# Replacements in a minibinder against a Microbacterium carbohydrate-binding protein

The target was a carbohydrate-binding protein, or possibly one domain of it, from an uncultured Microbacterium species.

Target sequence: MAVAPAALLVAQGSAFDPASVVVTGTFADGSTRALSADEYTVTGYDTATVGTRTATVSADASLTATDAAAVEATLAVEVLRAWAATQVYNTGEAAIHDGTRWVASWWTKNQKPGDVYGPWQQQITASDGTAVWTASRIFVAGDVVVSGDARYTAKWWTRGQTPGDANGPWKKIG

Starting binder sequence: QTLEDLRRIARSYESDEAMKEFVKEFVKLGKGSPAFDELMRAYKRKNPNEPDISDSDVDSLSDSQYDKLVEILKQ

Co-folded model of the target and the binder:
């Protein structure tokens, strides 16, 4: 049994949405299929408190009685507060906005995430753990990103410079 | 990445305290970038009687030096 994605970023107070994942059963005969939401149970999906935790996705007993080869999978859950205009944010504090993580570079209030040069840095991570280049995120020498189909390392501190210019701050590495 | 790009960043901040925190991080992590070199040249031009800020000194800058760097970014 597998869940994809294996990690979710969600707003505080949000309920589990079955549409956010695909749960795949692997049966004893080696066959696979997507499970419907009434064929599994999610436990430990607690969004009342900000932070990271592990939820468990379990096949329902009717499947365990018939041939499910694996009956549990883990789902990592990161809970963030949604960005709010009235909330003060200090350096390093994160908010979810339009489905992605934004990290404040320093004290900010009433400044909506989105500006390339603003106080907010968008942080997106590829499935292999590599940072995805975003225009608002500061990168420093040696940092590795993916952008499009290629990987780059930063030659020096950079913000707002799209990878691809050989004379710019990014060196293509794959 | 130029001094003007640093100024765009600085203008997005609502206080001199926020700008100073940015400057503290930039002088620590931005060494070797073209923008760092431009900032140091601007500092020397505006403060000719001040000691140059060397690579070895960036971790020990005075509050007065940070204030002067912030003023350069506010231009």

All structures and binding changes described here are computer predictions, not experimental observations.

## Round 1: L6K+Y13F

The binder's Leu6, in helix 1, lay against target Trp157, and its loop residue Tyr13 against target Trp106. Replacing both gave a far poorer predicted binder, with no reliable placement on the target. Burying a charged lysine may have been costly, but losing the tyrosine hydroxyl could also have mattered.

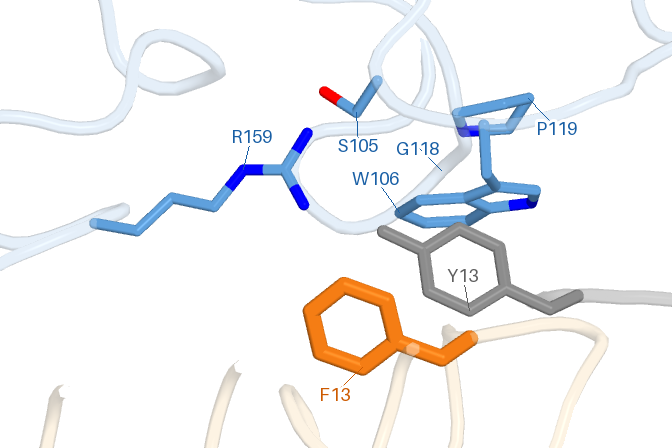
Y13F near target Trp106, Pro119 and Arg159, with the old side chain gray, the new one orange and target residues blue. The close-ups each come from a single predicted structure, whose polar contacts are dashed; some don't hold up in repeat predictions, and the text doesn't count them.

## Round 2: F26N

Phe26, in the binder's helix 2, rested on target Trp157. Predicted affinity was far lower with asparagine, and the complex could not be modelled confidently. This particular design probably depended on the ring's nonpolar contact.

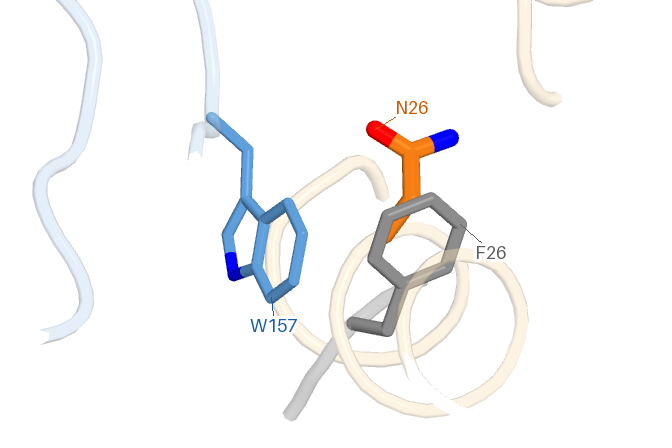
F26N beside target Trp157.

## Round 3: L6W

Tryptophan took the place of the binder's Leu6, a neighbor of target Trp157. The replacement was predicted to be severely damaging, and no dependable binding mode emerged. An indole may have been too bulky for the space leucine filled.

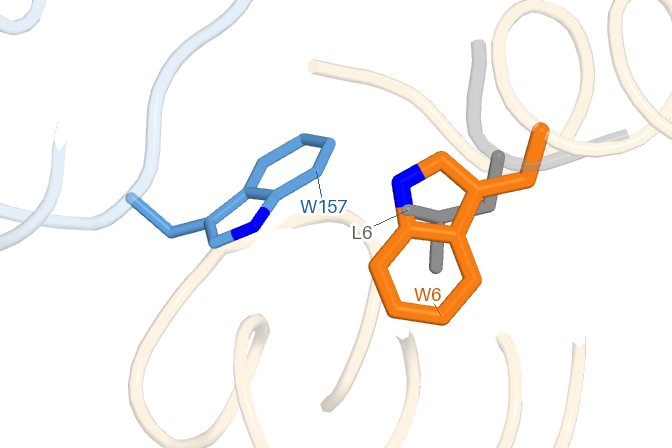
L6W beside target Trp157.

## Round 4: D5I

Asp5, in the binder's helix 1, only grazed target Tyr117. Isoleucine made a far better predicted binder, which became the incumbent. Ile5 nestled against target Tyr117, Trp157 and Gln161. Binder Ser12 also reached target Trp106, while binder Gln1 lost its contact with target Trp157 and its hydrogen bond to the Arg159 backbone. A branched hydrocarbon probably suited this aromatic patch better than a carboxylate, which prefers water.

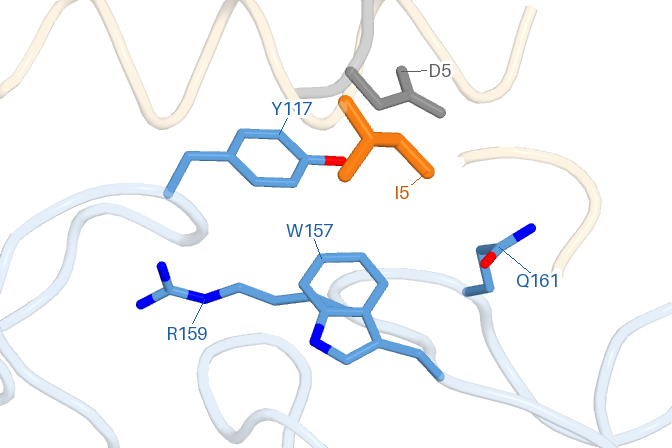
D5I among target Tyr117, Trp157, Arg159 and Gln161.

## Round 5: I9L

The binder's Ile9, in helix 1, sat among target Trp106, Tyr117, Trp157 and Arg159. Its isomer leucine was far inferior by the score and yielded no trustworthy complex. The two differ mainly in where they branch, so shape seemed to matter as well as hydrophobicity.

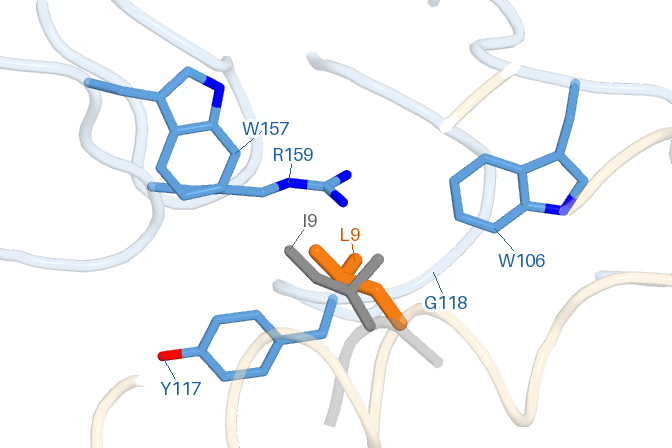
I9L among target Trp106, Tyr117, Trp157 and Arg159.

## Round 6: I9K+S12T

This round changed the binder's Ile9, in that same aromatic cluster, and Ser12, which touched target Trp106 and Gly118 and hydrogen-bonded to the Tyr117 backbone. Predicted affinity fell steeply, and the binder's placement became uncertain. Lysine's charge near target Arg159 was a plausible cause, though threonine's effect was not isolated.

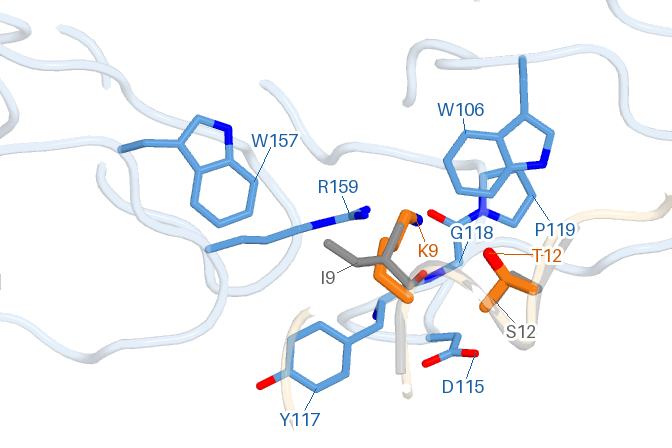
I9K+S12T, laid onto the earlier design's pose, near target Trp106, Tyr117, Trp157 and Arg159.

## Round 7: Y13R

Arginine replaced the binder's Tyr13, which leaned on target Trp106. The variant was a poorer predicted binder. Arg13 still touched that tryptophan, so the contacts did not explain the loss.

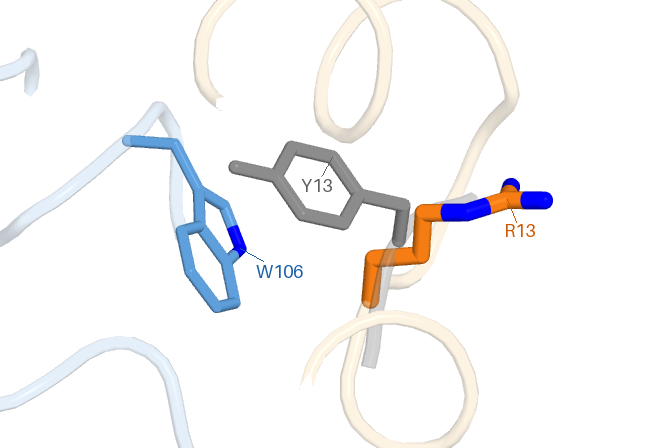
Y13R beside target Trp106.

## Round 8: Y13A+F22Y

In the incumbent, Tyr13 met target Trp106, and Phe22, in helix 2, met target Trp157. The paired replacement was predicted to be tolerated, with little change, and was not carried forward. Ala13 kept the Trp106 contact, and Tyr22 now touched Trp106 instead of Trp157. Binder Glu14 gained hydrogen bonds to target Thr108 and Gln111, perhaps offsetting a loss elsewhere.

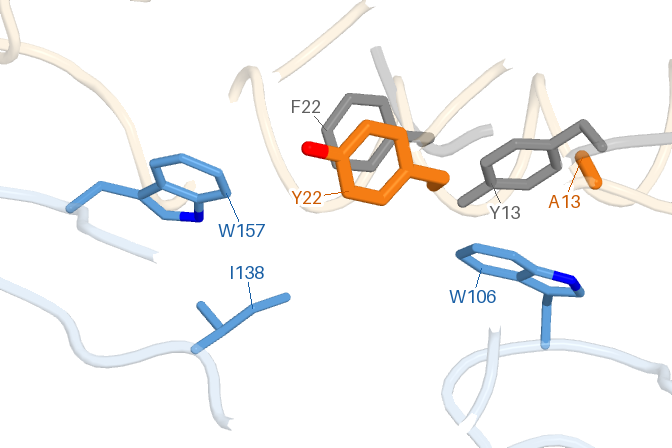
Y13A+F22Y near target Trp106, Ile138 and Trp157.

## Round 9: S12H+F26M

The binder's Ser12 bonded to the target's Tyr117 backbone, while its Phe26 adjoined target Trp157. With both replaced, the design was far inferior by the score and had no credible docked structure. Flexible methionine may have been a poor substitute for the ring here, but the two effects could not be separated.

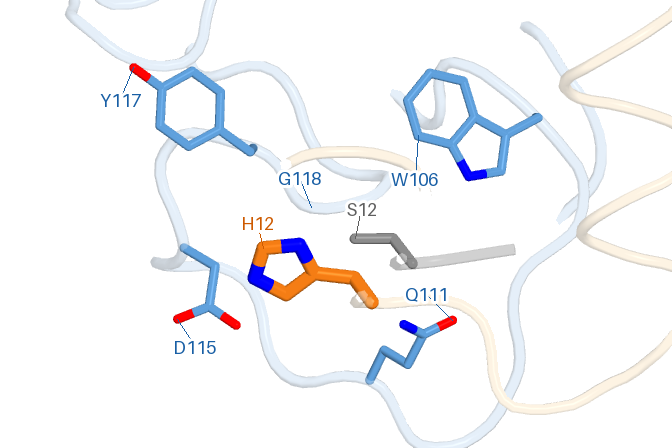
S12H near target Trp106, Gln111, Asp115, Tyr117 and Gly118.

## Round 10: I9N

Asparagine was tried in place of the binder's Ile9, amid target Trp106, Tyr117, Trp157 and Arg159. Predicted affinity was much lower. Asn9 hydrogen-bonded to Arg159 but gave up the aromatic contacts, and binder Ser12 lost touch with Trp106. The polar bond apparently could not repay the lost nonpolar packing.

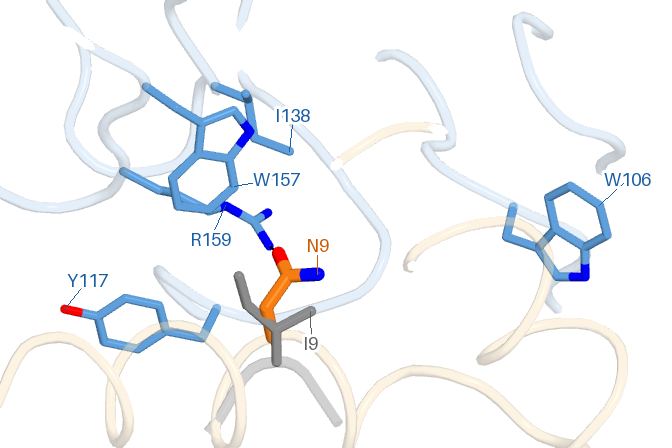
I9N among target Trp106, Tyr117, Trp157 and Arg159.

## Round 11: E14P

Glu14, in the binder loop after helix 1, lay against target Trp107. Proline was predicted to be strongly damaging. Pro14 touched target Trp106 instead, and binder Ile9 lost its own contact with that residue. Proline restricts the backbone and may have bent the loop out of position.

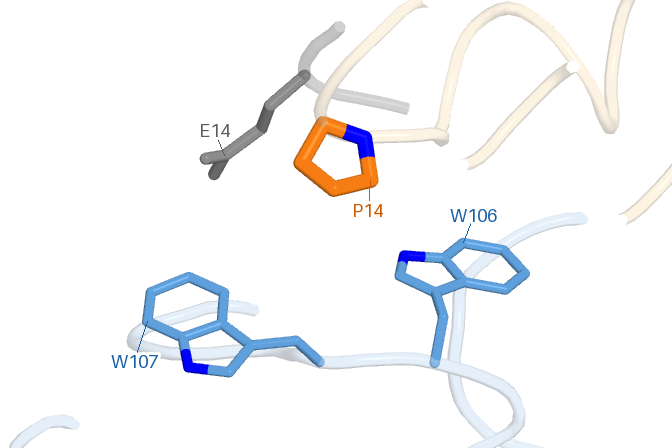
E14P near target Trp106 and Trp107.

## Round 12: F26G

Glycine removed the binder's Phe26 side chain, which had contacted target Trp157. The result was a much poorer predicted binder whose position was unresolved. Glycine offers no side chain for packing or hydrogen bonding, and it may also have loosened helix 2.

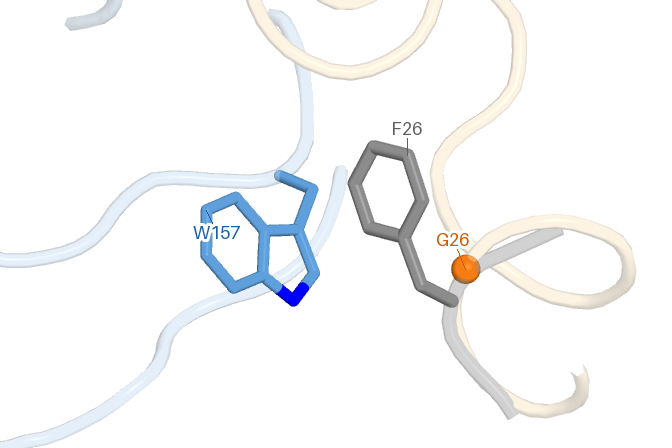
F26G beside target Trp157.

## Round 13: I5E+R8K

The binder's Ile5 touched target Tyr117, Trp157 and Gln161, and Arg8, a helical turn away, lay along Tyr117. Predicted affinity for the double variant was far lower, with no convincing complex. Returning a carboxylate to position 5 probably hurt, given round 4, though lysine may have contributed.

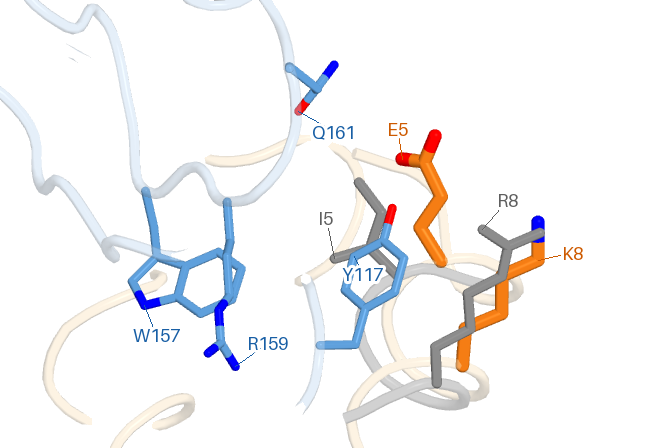
I5E+R8K near target Tyr117, Trp157, Arg159 and Gln161.

## Round 14: F22Y

This time the binder's Phe22, next to target Trp157, was replaced alone. By the score, tyrosine was greatly inferior. Tyr22 touched target Trp106 instead, while binder Ile5 lost Trp157 and binder Ser12 lost Trp106. The added hydroxyl may have disturbed the fit. Comparison with round 8 suggested that Y13A had compensated there, perhaps by making room.

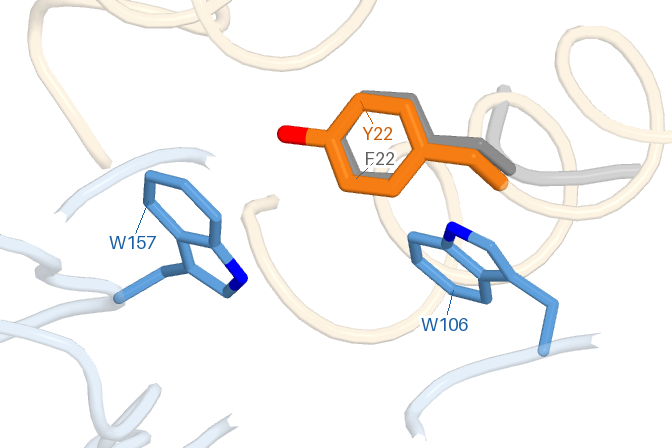
F22Y near target Trp106 and Trp157.

## Round 15: S12N+F26L

Asparagine replaced the binder's Ser12, beside target Trp106, Tyr117 and Gly118, and leucine replaced its Phe26, beside target Trp157. Together they were predicted to be highly damaging, leaving no reliable binding geometry. Losing the ring in this background was again a suspect, although Asn12 could have shared the blame.

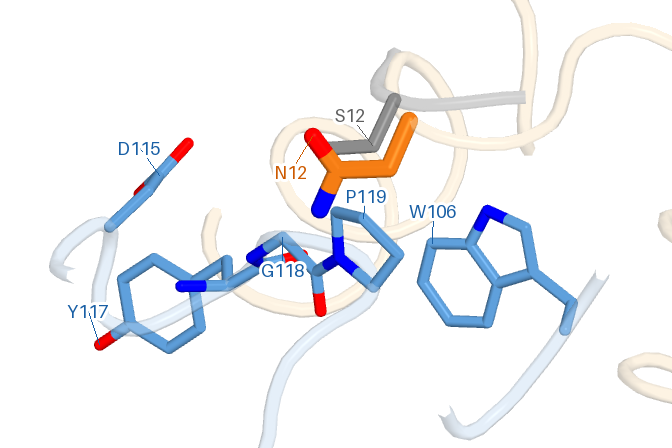
S12N, laid onto the earlier design's pose, near target Trp106, Asp115, Tyr117 and Gly118.

## Round 16: L29Y+P34F

The binder's Leu29, in helix 2, contacted target Val140, and its Pro34, in helix 3, contacted target Trp156. Aromatic residues at both sites gave a far poorer predicted binder that could not be placed with confidence. Either ring might have crowded the interface, or losing proline might have altered the start of the helix.

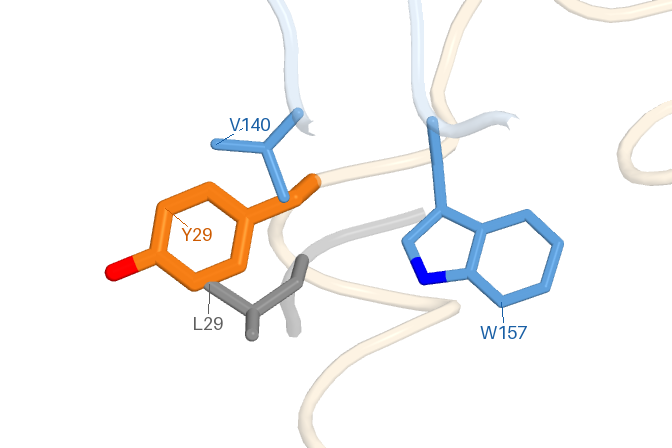
L29Y near target Val140 and Trp157.

## Round 17: T2E+S12H

Thr2, in the binder's helix 1, scarcely reached target Gln161, while binder Ser12 touched target Trp106 and Gly118 and bonded to the Tyr117 backbone. Predicted affinity was higher with this pair, and the variant became the incumbent.

Glu2 hydrogen-bonded to Gln161. His12 kept serine's contacts, added packing against Tyr117 and formed a hydrogen bond to target Asp115. Glutamate's reach and histidine's polar ring could each have helped. The result also cast suspicion on F26M in round 9.

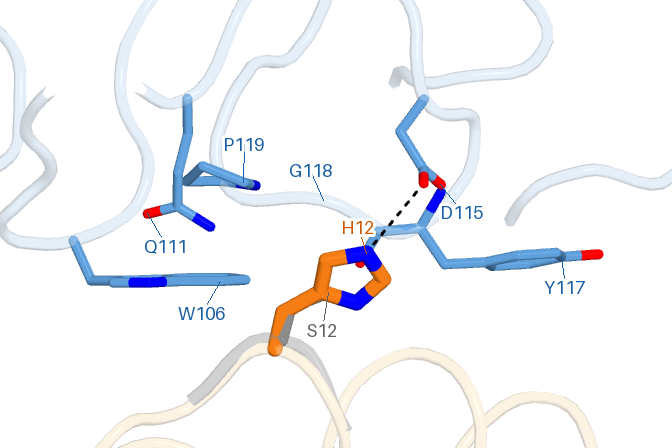
S12H near target Trp106, Asp115, Tyr117 and Gly118.

## Round 18: Y13A+F26N

The new incumbent still had Tyr13 against target Trp106 and Phe26 against target Trp157. Replacing both was predicted to be advantageous, and the pair was kept.

Ala13 retained the Trp106 contact, and Asn26 hydrogen-bonded to Trp157. Binder Glu14 gained contact with target Trp107 and a hydrogen bond to Thr108. The backbone of binder His12 bonded to target Gln111, although His12 lost its Asp115 bond and binder Ile9 left Trp157.

F26N alone had been predicted to be very damaging in round 2, so its effect appeared to depend on context. Ala13 or the earlier replacements may have let the binder settle differently, and neither new residue could take sole credit.

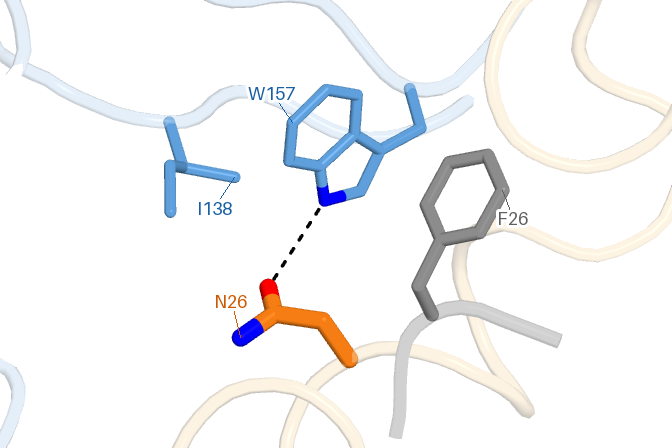
F26N near target Ile138 and Trp157.

## The final design

The best design carried T2E+D5I+S12H+Y13A+F26N. It was a far better predicted binder than the starting sequence, and its interface was modelled confidently.

Final binder sequence: QELEILRRIARHAESDEAMKEFVKENVKLGKGSPAFDELMRAYKRKNPNEPDISDSDVDSLSDSQYDKLVEILKQ

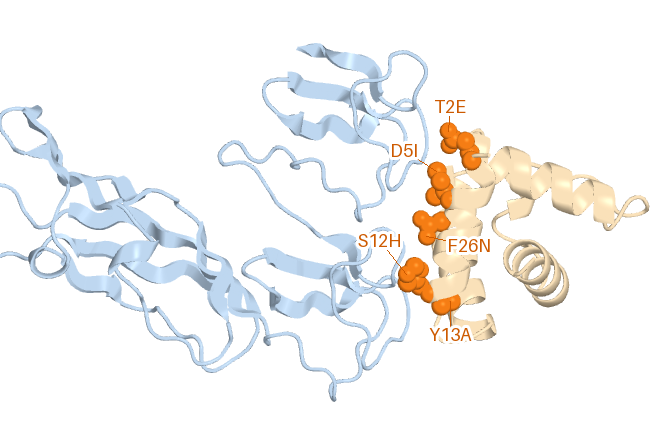
The whole final complex, with the target pale blue, the binder pale orange and side chains that differ from the start as orange spheres.

## What this target wants from a binder

The predictions favored close nonpolar packing against the target's loop aromatics, especially Trp106, Tyr117 and Trp157. Binder helix 1 carried much of this through Ile5, Leu6 and Ile9, with Arg8 alongside Tyr117. Isoleucine at position 5 was the clearest single gain, and position 9 preferred isoleucine even to leucine. Binder Phe22 spanned target Trp106 and Trp157, while binder Leu29 and Pro34 covered target Val140 and Trp156.

Around this core, the favored design used hydrogen-bonding side chains: binder Glu2 to target Gln161, His12 to the target's Tyr117 backbone, and Glu14 to target Thr108 and Gln111. A small alanine sufficed at binder position 13. Position 26 accepted asparagine only in the last combination, and every earlier variant lacking Phe26 scored far lower.

The predictions argued against acidic residues at binder position 5, tryptophan at 6, polar residues at 9, arginine at 13, proline at 14, glycine at 26, and tyrosine at 22 while Tyr13 remained. They also favored judging replacements in combination, since the same one could fare very differently as the rest of the binder changed.